A surface that sets glutamates beside hydrophobic side chains poses a chemical problem: a binder has to cover the nonpolar patches without stripping water from charges it cannot pair. Such a site, formed by helices and neighboring loops and strands, was the target here, on a rhodanese domain-containing protein from an unclassified Pedobacter. The binder was a nanobody. All structures and binding effects described here were computed, not measured.

Target sequence: MGEADITEIGGEELSVLMESSATLVVDVRELSELPKLNPKVIRQVPMSKFNTYLQTDIPQKNIVLLCQHGIRSVTAAEALNDKYGNTKNIYSLKGGIAKWQNYLKEVQR

Starting nanobody: EVQLVESGGGLVQAGESLRLSCAASGSLSAYSLLGWYRQPPGKQREGVAAILLQKVIHYAESVKGRFAISKANAKNTVYLQMNSLRPEDTAVYYCKVVRDGTPYWGQGTQVTVSS

Computed backbone of the complex, before any changes:
């Protein structure tokens, strides 16, 4: 098992991070999953296509991964952490959309 | 069960400095967010400065370059150094911490900046 534990955050930390243009929020759910989030605020990169995405350069310093329950997003965060390590701050939303759905609706308006 | 006590507020002239302190009842390492917020007269509470995950510092645009957040883990205390104060910085200033996703707030300390 990996030695690098992924930092998990909640909605309070996400709210602060989203105030910065240095933060990218990535939804790793498949396209068919609900609820839909605002793609102008939260980028969608399905887990099924995430390996291709890993080959691109991400300019943002802070990256927050999310999914429905916070499980797949930890896997995605581990992959980004292997690539970027100490050069970026990489987080997963603990509990995912299911826990933070009302909060995410407010932040995306 | 998190207790926060702010201090250091007061009345100052524009251009002067103040340092706010927030003494927390527990270890600062237990908190995923350490922050300062303020409520100007007749306005909603707004974020001022935060330390996220012991590491990432964020400032509101209106205070960048003038305010500095810091902490002393040995004293379980978070600080806000406020330099070059302006009348528009007048507000009640609140300390906030987050533990296990739950926010906790101090009672606030008044800062008044006269021109």
């Amino acid at each position: 098992m990996g030695e690098a534990d992924i930092t998990e955050i909640g909605g309070e930390e996400l709210s602060v991070l989203m105030e910065s243009s240095a933060t990218l929020v990535v939804d790793v759910r498949e396209l068919s999953e609900l609820p839909k989030l605002n793609p102008k605020v939260i980028r969608q990169v399905p887990m099924s296509k995430f390996n291709t995405y890993l080959q691109t350069d991400i300019p943002q310093k802070n990256i927050v991964l999310l999914c429905q329950h916070g499980i797949r997003s930890v896997t995605a965060a581990e992959a980004l952490n292997d690539k970027y390590g100490n050069t970026k701050n990489i987080y997963s939303l603990k509990g995912g959309i299911a826990k933070w759905q009302n909060y995410l609706k407010e932040v995306q308006r | 069960e998190v207790q926060l006590v702010e201090s250091g507020g007061g009345l100052v002239q524009a251009g002067e400095s103040l340092r706010l302190s927030c003494a927390a009842s527990g270890s600062l390492s237990a908190y995923s967010l350490l922050g300062w917020y303020r409520q100007p007269p007749g306005k909603q509470r707004e974020g001022v400065a935060a330390i996220l995950l012991q590491k990432v510092i964020h400032y509101a645009e209106s205070v960048k370059g003038r305010f500095a957040i810091s902490k002393a883990n040995a004293k379980n205390t978070v600080y806000l150094q406020m330099n070059s104060l302006r009348p528009e910085d007048t507000a009640v200033y609140y300390c906030k911490v987050v533990r296990d996703g739950t926010p906790y707030w101090g009672q606030g300390t008044q800062v008044t900046v006269s021109s």

Numbering is sequential along each chain, with no antibody scheme. In the starting model, the binder's CDR2 lay across target V16 and L17 and reached I9 and Y91, while CDR1 met target E13 and CDR3 met target E12. Every substitution below was made in the binder, and each mutant was compared with the parent, the best design up to that point.

L53→A + G101→I + P103→A was predicted to be harmful. In the parent, L53 in CDR2 rested against target T7, I9 and Y91, while in CDR3 G101 grazed target E12 and P103 lay against it. The mutant could not be placed reliably. Shortening two contacting side chains may have cost packing, but the three effects could not be separated.

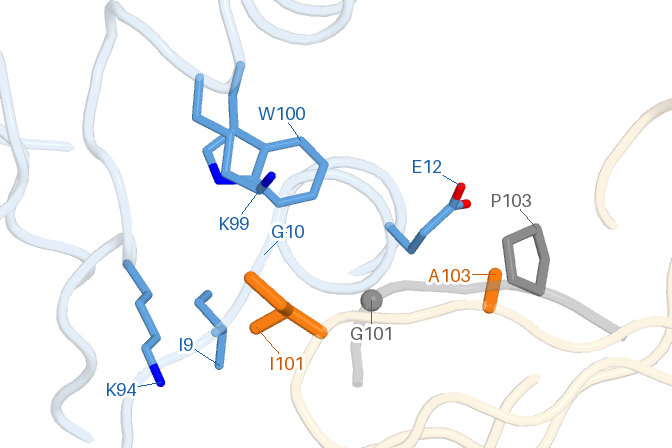
G101→I + P103→A near target E12, K99 and W100, with old side chains in gray, new ones in orange and target residues in blue. Here and below, any dashes link polar atoms that lie close in one sampled model; only those that persist from model to model count as bonds in the text.

T102→V left the modelled interface essentially unchanged. Neither side chain at this CDR3 position made lasting contact with the target, so trading a hydroxyl for a methyl probably mattered little. The starting design remained the parent.

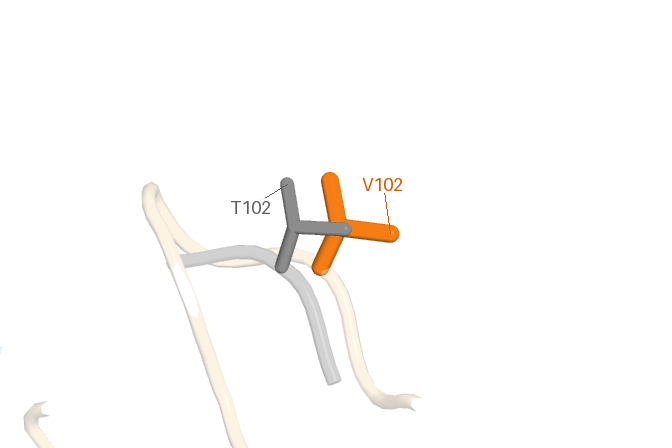
T102→V, with no target residue close enough to draw.

With S32→E + L33→Y + G101→A, the modelled interface deteriorated sharply, and no dependable binding arrangement emerged. S32 in CDR1 had hydrogen-bonded to target E13, L33 had brushed target E12, E13 and V16, and G101 had skimmed E12. A glutamate facing E13 could have turned attraction into repulsion, though the added bulk elsewhere may also have contributed.

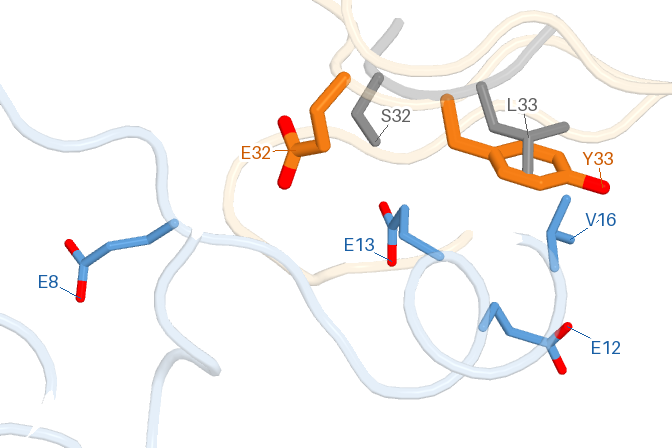
S32→E + L33→Y beside target E12, E13 and V16.

L33→A + L52→Y + H58→N was predicted to be very harmful. In CDR2, L52 had sat against target E13, V16 and L17, and H58 had touched target V16 and hydrogen-bonded to E19; L33 made only glancing contacts. The mutant's position was uncertain. Tyrosine may have been too large at 52, but it was not tested alone.

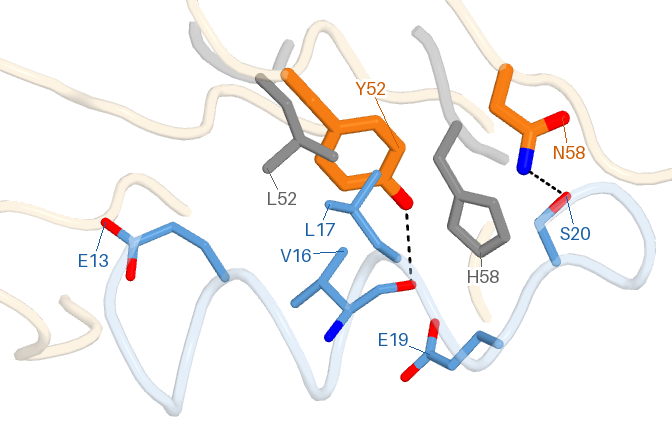
L52→Y + H58→N near target E13, V16, L17 and E19.

The modelled interface deteriorated with P103→L. Leucine lay against target E12 just as proline had, so the contacts did not explain the loss. The proline ring may have helped hold CDR3 in shape.

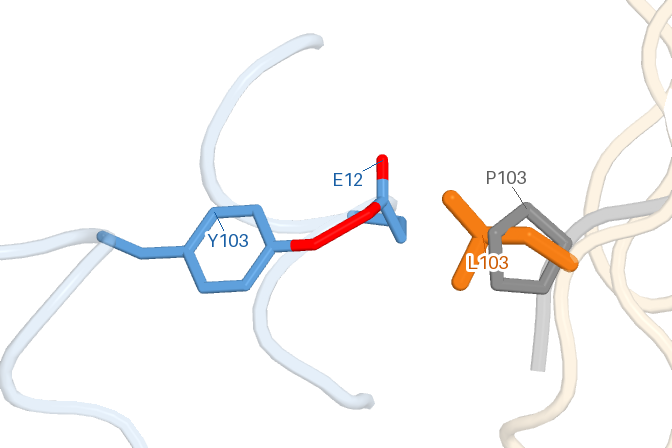
P103→L with target E12 and Y103.

S32→P + L52→Q + K96→H caused a large predicted loss and left the complex poorly defined. It removed the serine hydroxyl facing target E13, put a polar amide where leucine had covered target V16 and L17, and replaced the CDR3 lysine that formed a salt bridge with target E12. Histidine is shorter and mostly uncharged at neutral pH. Any of these changes could have been responsible.

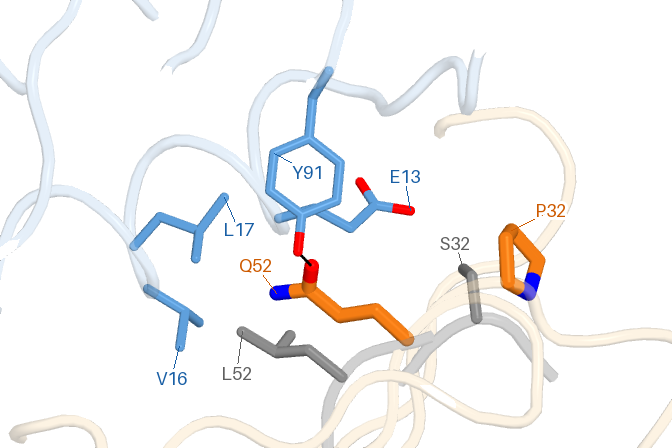
S32→P + L52→Q near target E13, V16 and L17.

S32→T was predicted to be harmless, with no clear gain, and was not adopted. Threonine kept both the hydrogen bond and the packing with target E13, suggesting room for an extra methyl beside the hydroxyl.

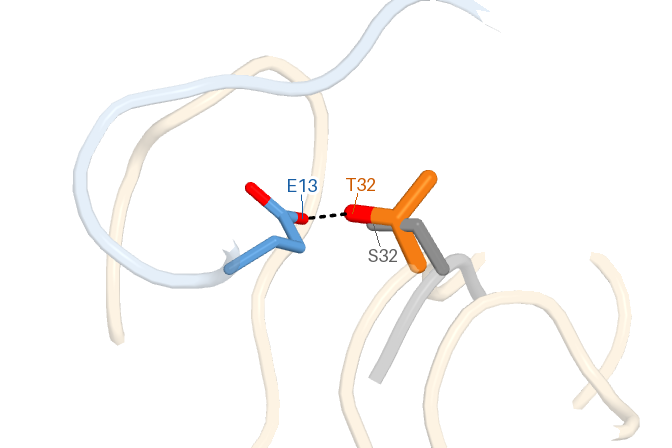
S32→T next to target E13.

V98→G made the modelled interface deteriorate severely. This CDR3 valine had pressed against target E12, and without it the binder found no well-defined position. Glycine removes the side chain and loosens the backbone, so lost packing and a more mobile loop were both plausible causes.

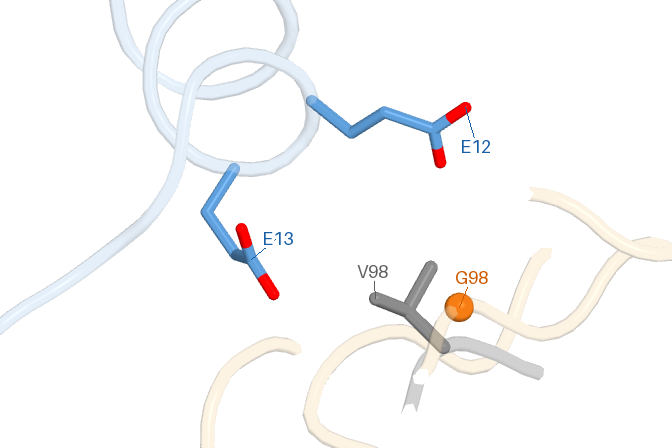
V98→G near target E12 and E13.

For S32→Y, the prediction was strongly harmful. Serine had hydrogen-bonded to target E13, whereas the mutant could not be reliably positioned. Tyrosine also has a hydroxyl, but carries it at the end of a large ring. Given that threonine was tolerated, the space probably suited only small side chains.

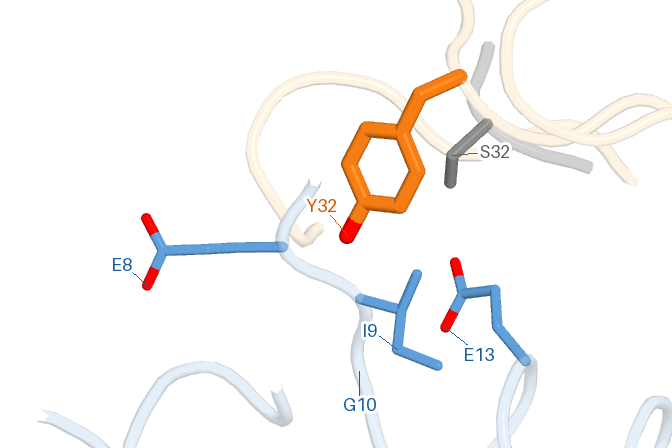
S32→Y among target E8, I9, G10 and E13.

With L52→V, the modelled interface improved greatly. Valine retained leucine's contacts with target E13, V16 and L17, and binder V56 now packed against L17 as well. The shorter side chain may have let CDR2 settle closer to the helix while keeping the patch covered. This mutant became the parent.

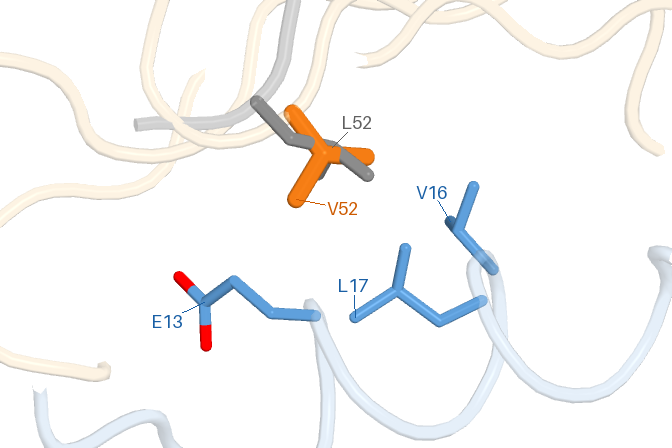
L52→V against target E13, V16 and L17.

L53→K was predicted to be helpful and was carried forward. Lysine lay along target T7, I9 and Y91, as leucine had, and binder K55 and V56 both gained packing against target N89. Its methylene chain could presumably supply the nonpolar contact while the amine stayed in water. No new salt bridge appeared.

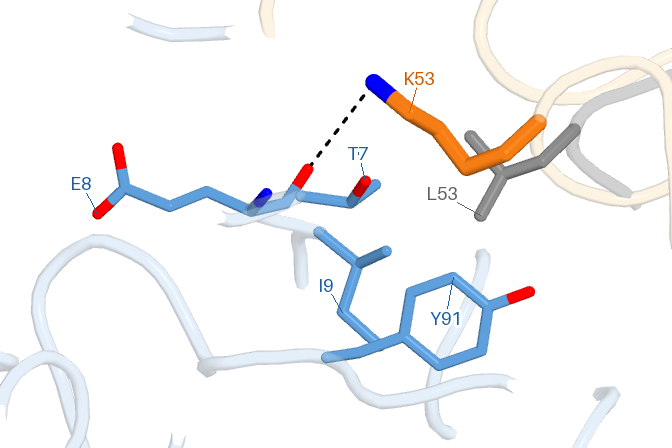
L53→K with target T7, E8, I9 and Y91.

Q54→H made no appreciable difference to the modelled interface. Although it lay between contacting CDR2 residues, position 54 did not engage the target consistently with either side chain. The parent kept glutamine.

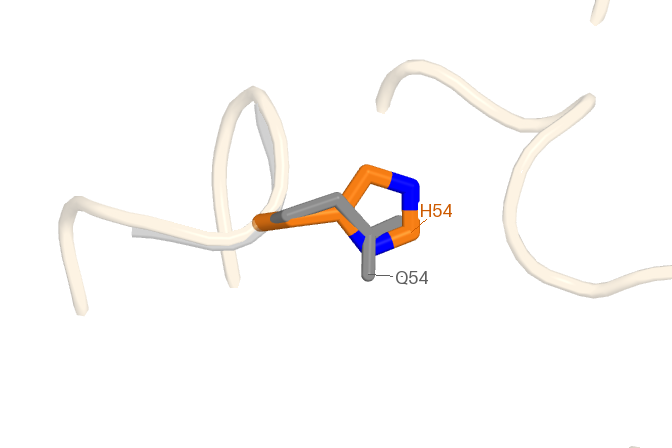
Q54→H, with no target residue within drawing range.

The substitution P103→D was predicted to be highly harmful. Where proline had packed against target E12, aspartate brought a second negative charge close to it. Binder Y37 gained a hydrogen bond to E12 and binder K96 gained packing against it, but these did not compensate. Repulsion probably explained why aspartate fared even worse than leucine had.

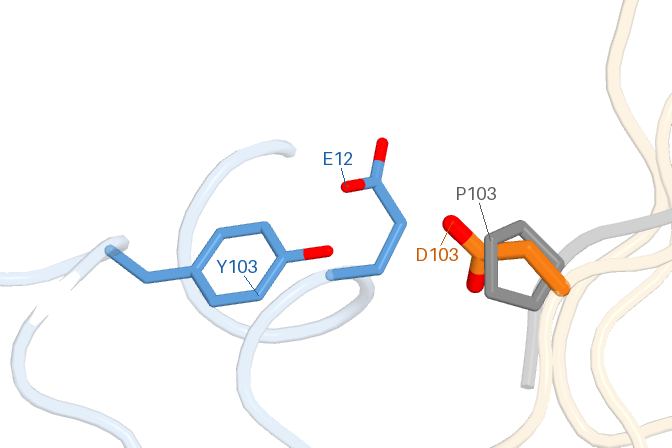
P103→D alongside target E12 and Y103.

R99→L was predicted to be neutral and was not retained. Neither arginine nor leucine at this CDR3 position stayed in touch with the target, which probably explained why losing the positive charge had so little effect.

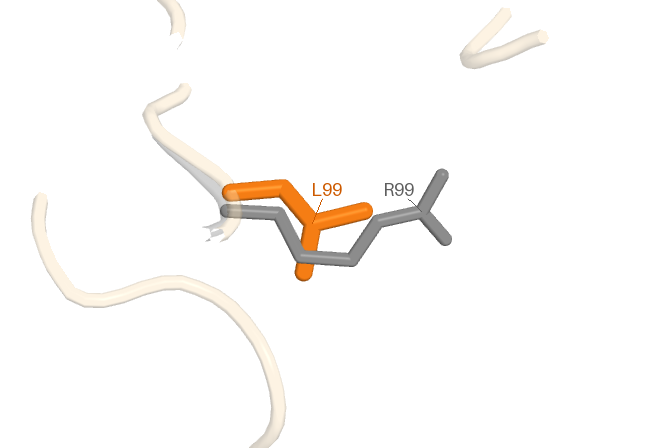
R99→L, with no target residue near enough to show.

Under V52→P, the modelled interface deteriorated drastically. Valine had fitted against target E13, V16 and L17, but the mutant had no trustworthy placement. Proline is similar in size, yet it lacks a backbone NH and restricts the chain, so it may have distorted CDR2.

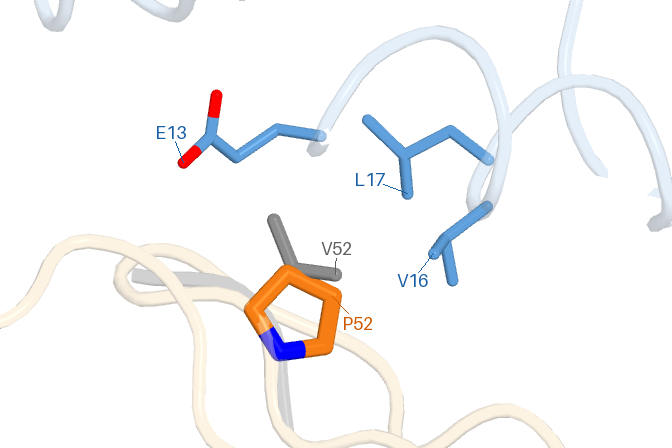
V52→P laid onto the parent's pose, with target E13, V16 and L17.

A30→Q + H58→V + G101→D improved the modelled interface, and all three substitutions were kept. Position 30 in CDR1 stayed clear of the target. V58 preserved histidine's packing on target V16 and S20 but lost the contact and hydrogen bond with E19. G101 had only grazed target E12 and W100, whereas D101 packed against W100 and formed a salt bridge with target K99, despite lying near the like-charged E13. That bridge may have outweighed the costs, but no substitution was isolated.

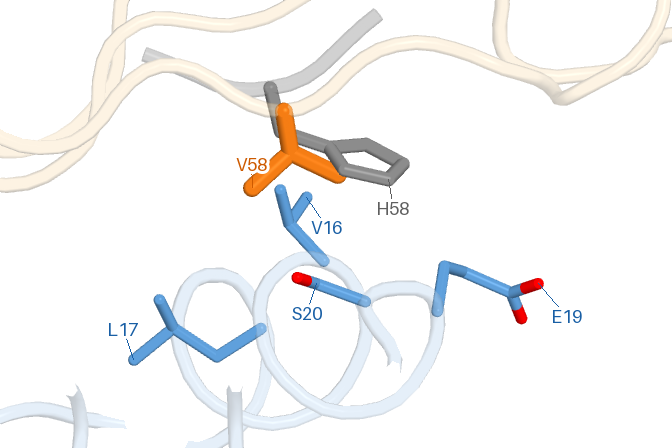
H58→V near target V16, L17, E19 and S20.

A50→L + K55→Y + V56→F was predicted to be severely harmful, and the parent was retained. Within CDR2, A50 had touched target V16, K55 had packed against and hydrogen-bonded to target N89, and V56 had contacted target L17 and N89. The mutant's placement was unreliable. Three bulkier side chains may have crowded a close fit, though none could be blamed individually.

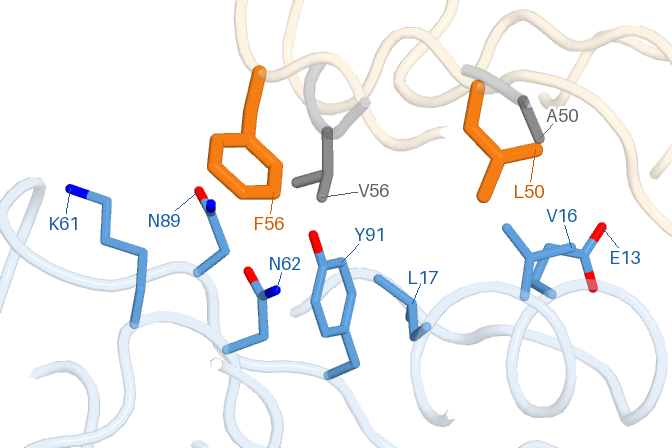
A50→L + V56→F near target V16, L17, N89 and Y91.

The best design carried A30→Q + L52→V + L53→K + H58→V + G101→D. It was predicted to be far better than the starting nanobody, and its interface was modelled with confidence.

Final nanobody: EVQLVESGGGLVQAGESLRLSCAASGSLSQYSLLGWYRQPPGKQREGVAAIVKQKVIVYAESVKGRFAISKANAKNTVYLQMNSLRPEDTAVYYCKVVRDDTPYWGQGTQVTVSS

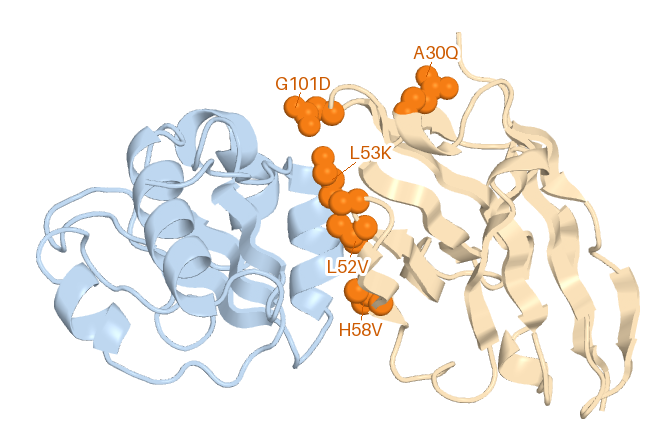
The whole final complex, with the target in pale blue, the binder in pale orange and side chains that differ from the start as orange spheres.

For this target, the predictions favored compact nonpolar side chains over its V16 and L17: above all valine at binder position 52, accompanied by L33, A50, V56 and V58. They favored lysine at binder 53 along target T7, I9 and Y91, while binder K55 hydrogen-bonded to target N89. Target E13 was best met by a small hydroxyl side chain, serine or threonine, at binder 32. Target E12 was held by a salt bridge from binder K96, with V98 and P103 packed against it. Binder D101 paired with target K99, although its benefit was seen only in combination. Binder positions 54, 99 and 102 tolerated the changes tried.

The predictions argued against tyrosine at binder 32, proline at 52, glycine at 98, and replacing P103 with leucine or, especially, with an acid next to target E12. Enlarging several CDR2 side chains at once was also disfavored.